Q: The target is an HTH iclR-type domain-containing protein from Enterocloster clostridioformis, possibly just one domain of it: MERESQYTISSVKTALKVLKLFDSAHKSMTLTENTERADMRKGTMVRVLTTQEEEGFVRYDEISKRYSLGMSIYVLSSNAFQFISVVEAAGLTPAILYLGIWTVFWSSRRRLRRSDCQGH
The binder is a nanobody, and this is its starting sequence: EVQLVESGGGLVQAGDSLRLSCTASGRTFYRYPHAWFRQAPGKEREFVSVIQVRVDFTDYADSVRGRFSISADSAKNTVYLQMNSLKPEDTAVYYCAVETPPSDGPPFEEGTFDHWGQGTQVTVSS

Computed backbone of the complex, before any changes:
């Protein structure tokens, strides 16, 4: 059954939609709260959340019966933030960084990454 | 290996109550969905109710919602179907089923359940 675009995998889109429900106002949610916010069948929600739990993107507290974001989110976010933070720390003013300090800031590893970034 | 044994069927009158039991052998009772289906003579098997204990999930077919109640006793590996206000239309063979491997298809359809009991007959006379 086609659900949307011929290039969209609807189960992947659904899983991403559910993951995005977790925000600063909804850090943990029950199955019912997730189902209501996503406007989908509860059985589909159970399967999506179970898959996300198996992959570590959500965690389930069996005492409170609540889902929240899992450790895989922190790992991926930390990797992305670490890259962004290195660029931002090294080049708070990118123009000044490019003009004055290549001998200081481009250690072999940082210089290689800077030349990739300069392809902007 | 999962084996399912239903019990509790019988002959009752319209308006009566009946409680079905499904005992599962195996170590996967808590995690996987357990469902009741029923098949009346000459009809296709239809969904009745489902429970998944770990995630506190239950659901019902519209035809039985409000009259039937599904529950589980994890210590006994047993699923119950409490059937109240029975009607002659509820006459069928009732089957217990479990879905153990994950499926890409729609959840809780007959085709996603991989282990089935032998069935127990429920007959509701008017």
Where does the one sit on the other?

A: Mostly on the target's helices, at Leu31, Lys42, Gly43, Val46, Arg47, Glu53 and Glu54, with Tyr60 on a strand and Glu62 in a loop beside them. From the binder's CDR1, Tyr30 hydrogen-bonds to Glu62 and Arg31 pairs with Glu54. In CDR2, Arg54 forms salt bridges with Glu53 and Glu62, Val55 touches Val46 and Tyr60, and Phe57 lies against Leu31, Lys42, Gly43 and Val46. In CDR3, Glu99 pairs with Arg47, the backbones of Ser103 and Gly105 hydrogen-bond to Arg47, and Pro107 and Phe108 rest on Gly43. All of this is modelled: the structures are computed, and each verdict on a design comes from predicted interface scores, not from measured affinity.

Q: Take G105S/P107E first, two CDR3 mutations. In the computational model, do they tighten or loosen the complex with the target?

A: They are predicted to tighten it, and this design becomes the running best. Ser105 keeps the backbone hydrogen bond to Arg47. Position 107 changes more: proline rested on Gly43, while Glu107 forms a salt bridge with the target's Arg41 and a backbone hydrogen bond to Arg47. Phe108 now touches Arg47 too. A negative side chain probably suits this basic patch, though the two mutations came together.

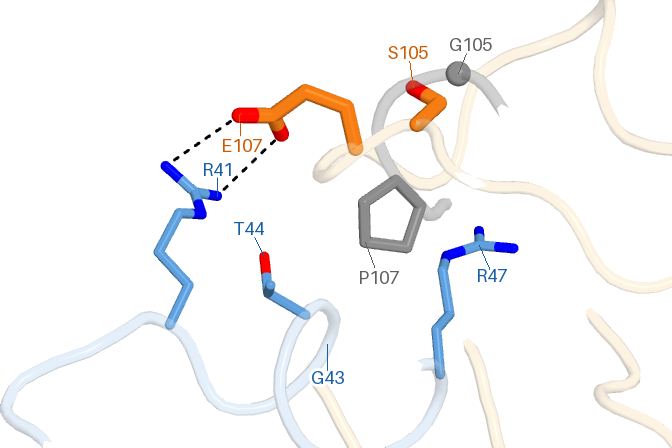
Close-up of G105S and P107E, with old side chains in gray, new ones in orange and the target's Arg41, Gly43, Thr44 and Arg47 in blue. These views use one predicted model apiece and draw its polar contacts as dashes; only those that persist from model to model count as bonds in the text.

Q: Now F57W/E99S, one mutation in CDR2 and one in CDR3. Does the pair confer improved recognition of the target?

A: No, predicted recognition worsens by a wide margin, and the running best stays. Phe57 was lying against Leu31, Lys42, Gly43 and Val46, and Glu99 was paired with Arg47. The model settles on no reliable position for the new side chains, so their contacts are unknown. Serine has no charge to offer Arg47, which may be part of the loss; tryptophan's share can't be separated.

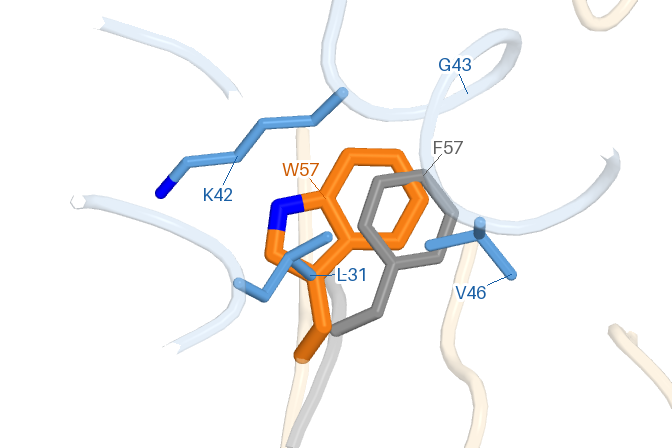
Close-up of F57W, with the target's Leu31, Lys42, Gly43 and Val46.

Q: I'd like to ask, if you don't mind, whether S105R/F108Q is bad news for the binding of the binder.

A: Yes, the prediction is bad news, and the design is set aside. Ser105 held Arg47 through its backbone, and Phe108 rested on Gly43 and Arg47. Neither replacement is placed with confidence. An arginine at 105 would bring positive charge near the target's own Arg47, and glutamine gives up the aromatic ring; either could plausibly hurt.

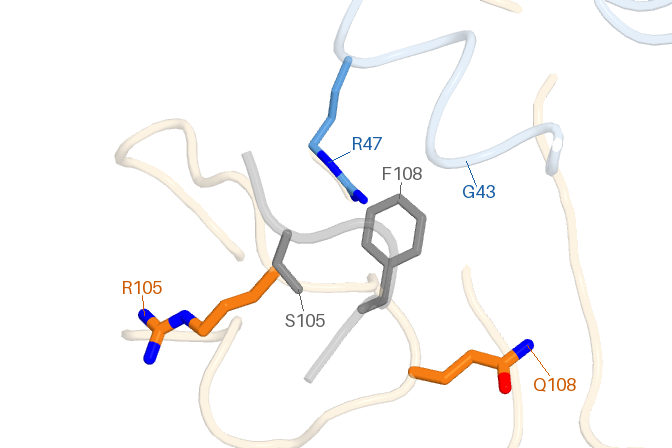
Close-up of S105R and F108Q, with the target's Gly43 and Arg47.

Q: Next is S103D/P106L, both in CDR3. Does it undermine what the running best already does well against the target?

A: Yes, it is predicted to undermine it, so the running best is unchanged. Both original residues sit at the edge of things: Ser103 only grazes Arg47, and Pro106 makes slight contact with Arg41 and Thr44. The new pose is uncertain. Aspartate near an arginine looks favorable on charge alone, so the contacts don't explain this result.

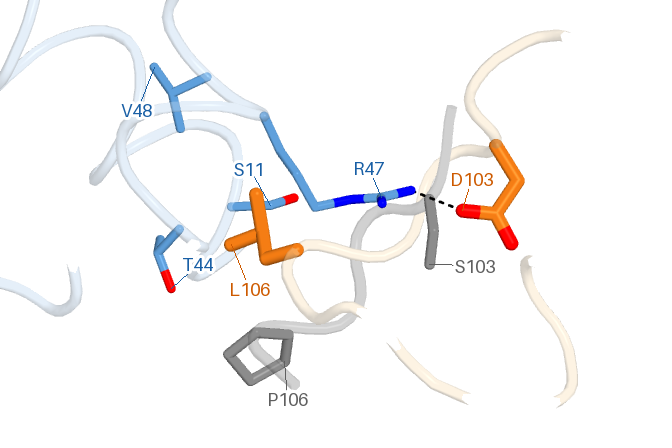
Close-up of S103D and P106L, with the target's Ser11, Thr44, Arg47 and Val48.

Q: Would it be possible to tell me how binding shifts, if at all, with V55N/S103A?

A: Predicted binding shifts downward, and the mutations are not kept. In the running best, Val55 in CDR2 rests on Tyr60, while Ser103 has only its light touch on Arg47. The variant's contacts can't be read with confidence. Val55 has the more substantial contact to lose, and polar asparagine is probably a poorer neighbor for an aromatic ring, but S103A may contribute.

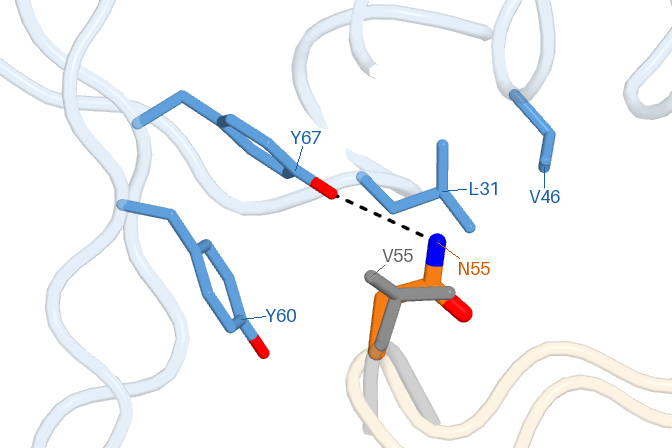
Close-up of V55N, with the target's Leu31, Val46, Tyr60 and Tyr67.

Q: What about R54H/P102R? Does it tighten or loosen the modelled complex?

A: It loosens it severely, according to the prediction, and the running best stands. Arg54 in CDR2 is heavily engaged: salt bridges with Glu53 and Glu62, backbone hydrogen bonds to Tyr60 and Lys65, and contact with Tyr60 and Glu62. Pro102 in CDR3 has no lasting contact with the target. Neither new side chain has a dependable pose. Histidine is shorter and often uncharged, so it is likely a weak stand-in between two glutamates.

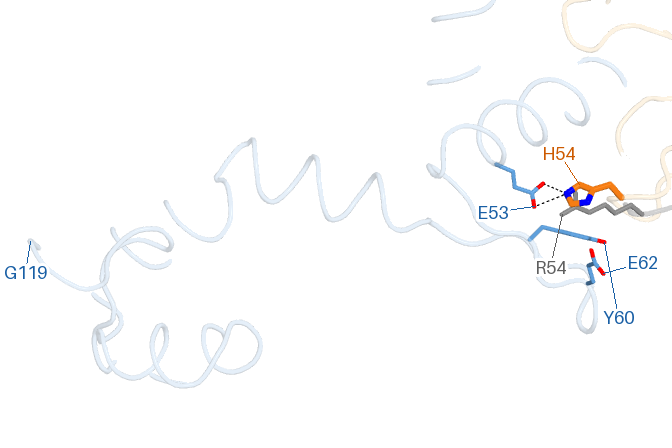
Close-up of R54H, with the target's Glu53, Tyr60, Glu62 and Gly119.

Q: Y30K/T112I pairs a CDR1 mutation with a CDR3 one. Does it improve recognition of the target?

A: No, recognition is predicted to worsen, and the design is dropped. Tyr30 hydrogen-bonds to Glu62 and rests against it; Thr112 just brushes Arg47. The model gives no trustworthy placement for either replacement. A lysine could in principle pair with Glu62, so charge doesn't account for the outcome, and the two mutations can't be told apart.

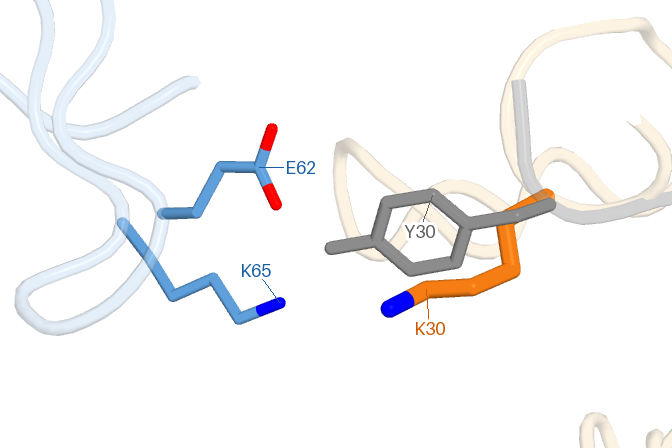
Close-up of Y30K, with the target's Glu62 and Lys65.

Q: P106L returns, now with T28N in CDR1 instead of S103D. Might I ask whether that pair is bad news for the binder?

A: No, it's very good news in the prediction: a large improvement, and the new running best. Residue 28 has no steady contact with the target before or after. At 106, proline's slight touch becomes a leucine resting on Ser11 and Thr44, which probably helps by covering more of the surface. Thr58 gains a backbone hydrogen bond to Lys42, while Arg54 loses its one to Lys65. Since P106L did poorly beside S103D, that aspartate becomes a suspect in the earlier failure, though T28N also differs between the two.

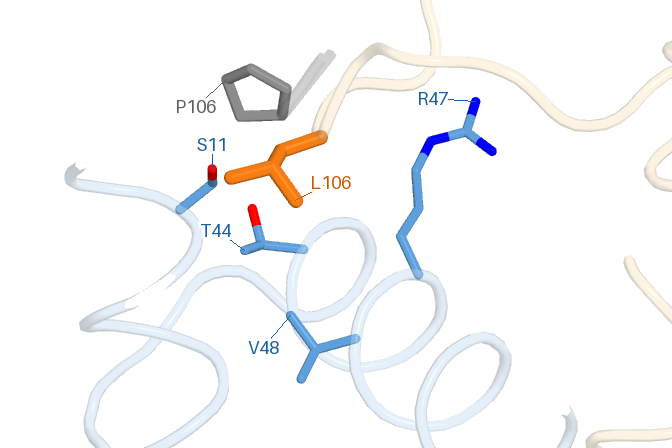
Close-up of P106L, with the target's Ser11, Thr44, Arg47 and Val48.

Q: On that new running best, does F57P/E99P undermine what already works?

A: Yes, badly, by the model's estimate, and the running best is kept. Both positions are in use: Phe57 against Leu31, Lys42, Gly43 and Val46, and Glu99 in its salt bridge with Arg47. The variant's own pose is unclear. Proline has neither an aromatic ring nor a charge, so it likely can't replace either residue.

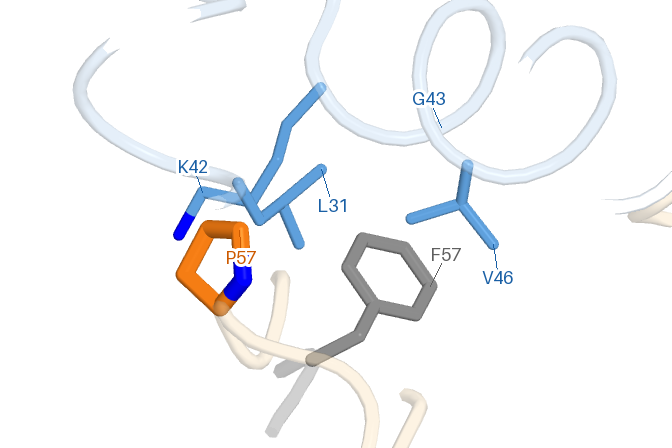
Close-up of F57P, laid onto the earlier design's pose, with the target's Leu31, Lys42, Gly43 and Val46.

Q: Then a design with four mutations, Y30G/R54K/E107P/T112D. How does binding shift, if at all?

A: It shifts sharply downward in the prediction, so nothing is carried forward. Tyr30 held Glu62, Arg54 held Glu53, Glu62 and Tyr60, Glu107 held Arg41 and Arg47, and Thr112 grazed Arg47. None of the replacements is placed reliably. Glycine has no side chain to reach Glu62, and proline no charge for Arg41, so several losses may add up; no single one can be blamed.

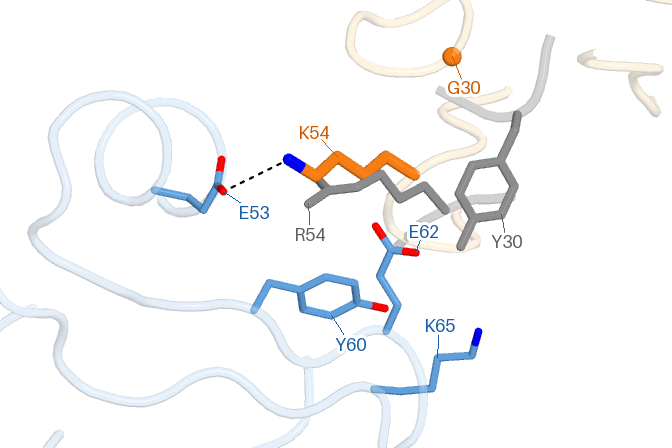
Close-up of Y30G and R54K, with the target's Glu53, Tyr60, Glu62 and Lys65.

Q: Does V55L/F108R tighten or loosen the complex in the model?

A: It loosens it greatly, by prediction, and the running best remains. Val55 rests on Tyr60, and Phe108 on Gly43 and Arg47. Where the new side chains go is uncertain. Leucine is still greasy, only larger; arginine at 108 puts positive charge beside Arg47 and is the likelier culprit, though that is a guess from chemistry.

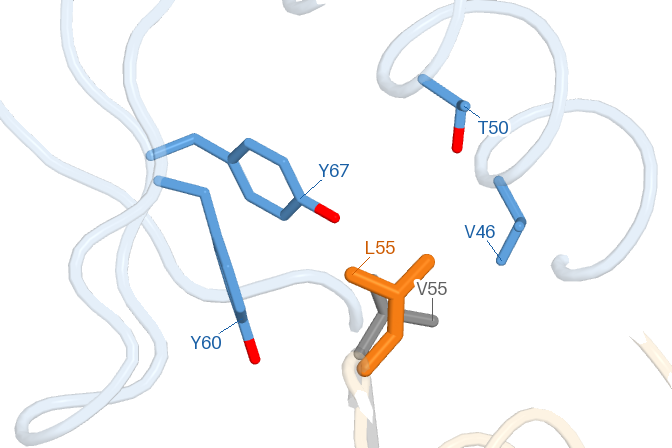
Close-up of V55L, with the target's Val46, Thr50, Tyr60 and Tyr67.

Q: F57W comes up again, this time with L106N. Does recognition improve?

A: No, it is predicted to worsen greatly, and neither mutation is retained. Phe57 still has its four neighbors, Leu31, Lys42, Gly43 and Val46, while Leu106 rests on Ser11 and Thr44. The new contacts can't be trusted. Tryptophan keeps an aromatic ring but is bulkier, so it may not fit where phenylalanine does; asparagine also gives up leucine's greasy surface.

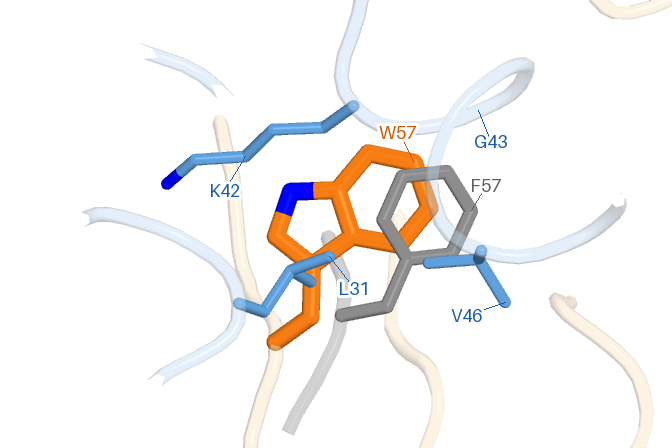
Close-up of F57W, with the target's Leu31, Lys42, Gly43 and Val46.

Q: R54K/D56E keeps the charge at both CDR2 positions. Would it be bad news for binding?

A: Yes, very bad news in the prediction, and the running best holds. Here the new pose is clear. Lys54 keeps the salt bridge with Glu53, the backbone hydrogen bond to Tyr60 and contact with Tyr60 and Glu62, but loses the salt bridge with Glu62. Asp56 had only light contacts; Glu56 gains a salt bridge with Lys65. Thr58 loses its backbone hydrogen bond to Lys42. The lost pairing with Glu62 may matter, but with a salt bridge gained nearby, the contacts don't fully explain so large a drop.

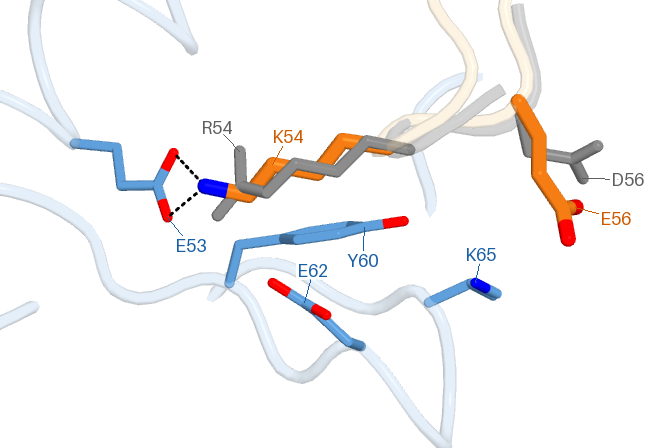
Close-up of R54K and D56E, with the target's Glu53, Tyr60, Glu62 and Lys65.

Q: Consider F57L/S105T/L106F/E107L. Does it undermine the running best's strengths?

A: Yes, heavily, as modelled, and the design goes no further. It alters Phe57's contacts with the helices, Ser105's backbone bond to Arg47, Leu106's place on Ser11 and Thr44, and Glu107's hold on Arg41 and Arg47. No confident arrangement replaces them. Leucine at 107 can't form a salt bridge with Arg41, a probable cost, but four mutations together leave the blame shared.

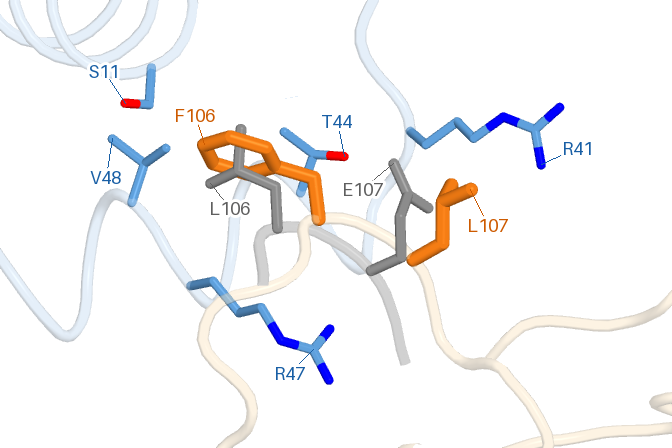
Close-up of L106F and E107L, with the target's Ser11, Arg41, Thr44, Arg47 and Val48.

Q: And Y30R/Q52V/P101R/T112V, spread over all three loops: how does binding shift?

A: It shifts upward in the prediction, and this design becomes the running best. Arg30 replaces tyrosine's hydrogen bond to Glu62 with a salt bridge, the most likely source of the gain. Gln52 merely skimmed Val46, and Val52 has no steady contact; residue 101 has none before or after; residue 112 still just grazes Arg47. There are costs: the backbone hydrogen bonds from Thr58 to Lys42 and from Glu107 to Arg47 disappear. Why Y30K/T112I fared worse, with a positive charge at 30 as well, stays open.

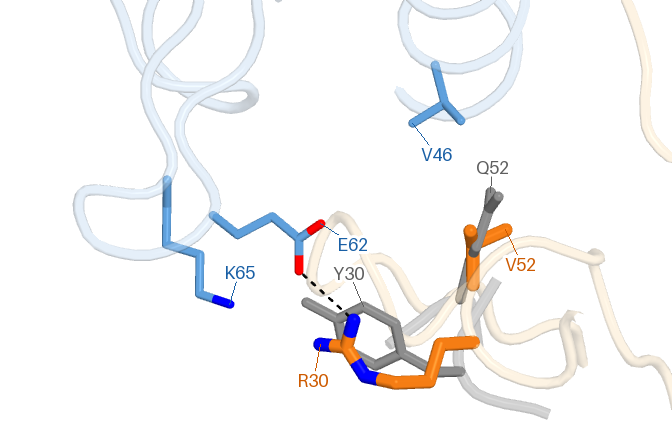
Close-up of Y30R and Q52V, with the target's Val46, Glu62 and Lys65.

Q: Building on that, does R54K/S103Y/E107Q/F108D tighten or loosen the complex?

A: It is predicted to loosen it dramatically, so the running best is untouched. Arg54 still bridges Glu53 and Glu62, Glu107 pairs with Arg41, Phe108 now rests on Gly43, Val46 and Arg47, and Ser103 has its faint contact with Arg47. The replacements have no settled pose. Glutamine is nearly glutamate's size but uncharged, and aspartate lacks phenylalanine's ring; both are plausible losses, not isolated ones.

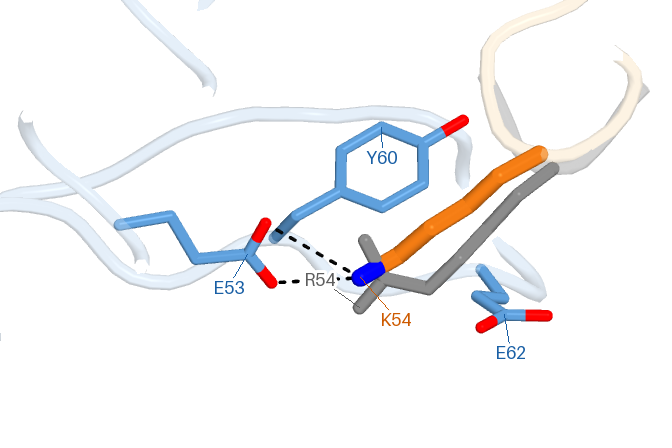
Close-up of R54K, with the target's Glu53, Tyr60 and Glu62.

Q: Does E99D/L106W/E107A/F108V, all in CDR3, give better recognition?

A: No, much worse recognition is predicted, and the running best carries on. Glu99 pairs with Arg47, Leu106 rests on Ser11 and Thr44 with a backbone hydrogen bond to Thr44, Glu107 pairs with Arg41, and Phe108 covers Gly43, Val46 and Arg47. The altered loop can't be positioned confidently. Alanine removes the charge facing Arg41, a likely loss. Aspartate keeps its charge on a shorter side chain, and its effect can't be singled out.

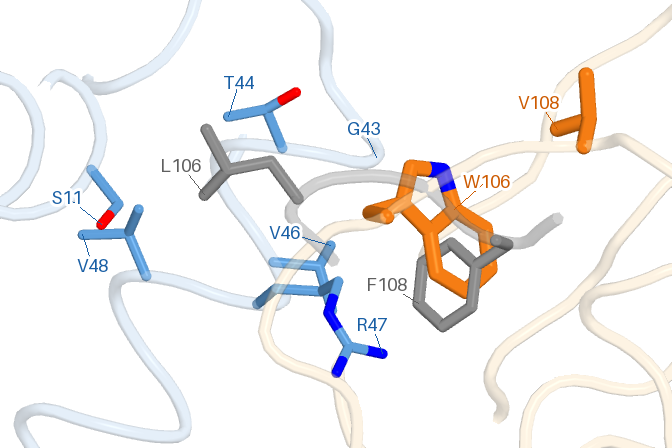
Close-up of L106W and F108V, with the target's Ser11, Gly43, Thr44, Val46, Arg47 and Val48.

Q: May I ask whether E99F/L106I is bad news for the binder?

A: Yes, it's bad news by prediction, and the running best is kept. The pose is readable here. Phe99 rests on Arg47 but has no salt bridge with it. Ile106 stays on Ser11 and Thr44 and adds Val48, yet loses the backbone hydrogen bond to Thr44. Glu107 regains a backbone hydrogen bond to Arg47. The lost charge pairing at 99 probably outweighs the new contacts, though L106I may share the blame.

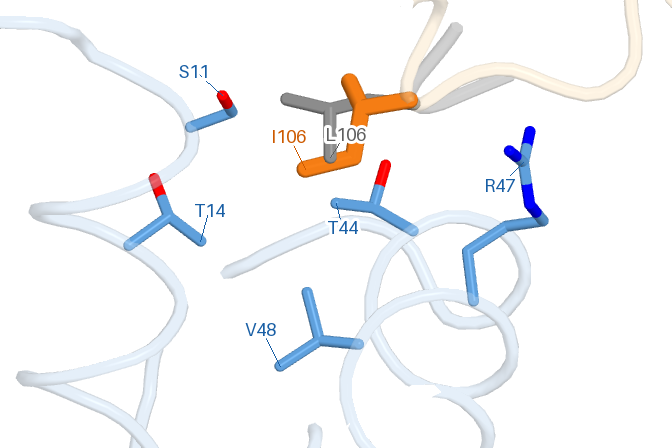
Close-up of L106I, with the target's Ser11, Thr14, Thr44, Arg47 and Val48.

Q: Which design ends up best?

A: The one carrying T28N, Y30R, Q52V, P101R, G105S, P106L, P107E and T112V, predicted to be far better than the start: EVQLVESGGGLVQAGDSLRLSCTASGRNFRRYPHAWFRQAPGKEREFVSVIVVRVDFTDYADSVRGRFSISADSAKNTVYLQMNSLKPEDTAVYYCAVETRPSDSLEFEEGVFDHWGQGTQVTVSS

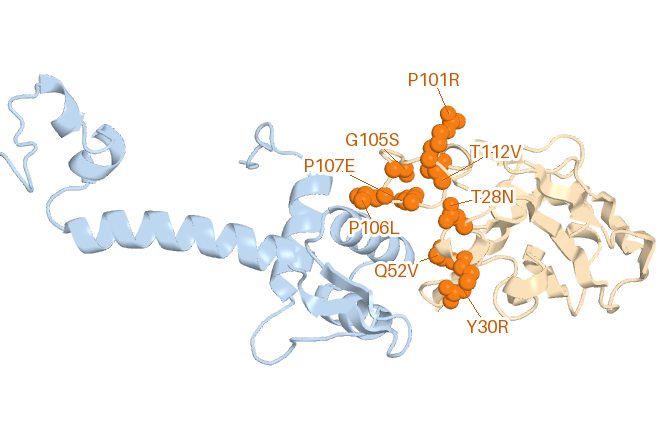
The whole final complex, with the target in pale blue, the binder in pale orange and the side chains that differ from the start as orange spheres.

Q: So what does this target want from a binder?

A: The predictions favor matching its charges and covering the greasy ground between them. On the acidic side, Glu53 and Glu62 call for positive side chains. Arginine at 54 serves both, and every design with histidine or lysine there does far worse, though always alongside other mutations. Arginine at 30 also suits Glu62; lysine there was tried only with T112I, so it isn't ruled out.

On the basic side, Arg41 and Arg47 call for negative ones. Glutamate at 107 pairs with Arg41, and proline, leucine, glutamine and alanine all appear in designs that fall far behind. Glutamate at 99 pairs with Arg47, and serine, proline, phenylalanine and even aspartate all come with losses. It seems wise to avoid adding positive charge near these arginines, as S105R and F108R did.

Between the charges, the predictions favor phenylalanine at 57 against Leu31, Lys42, Gly43 and Val46; tryptophan, leucine and proline all accompany large drops. Phenylalanine at 108 looks similar, with no replacement succeeding. Valine at 55 is the safer choice beside Tyr60, and leucine at 106 suits Ser11 and Thr44. Serine at 105 is compatible with the backbone hydrogen bond to Arg47.

Most of these mutations were tried in groups, so each lesson about a single position is a lead, not a proof. Whether any of these designs really binds remains unknown.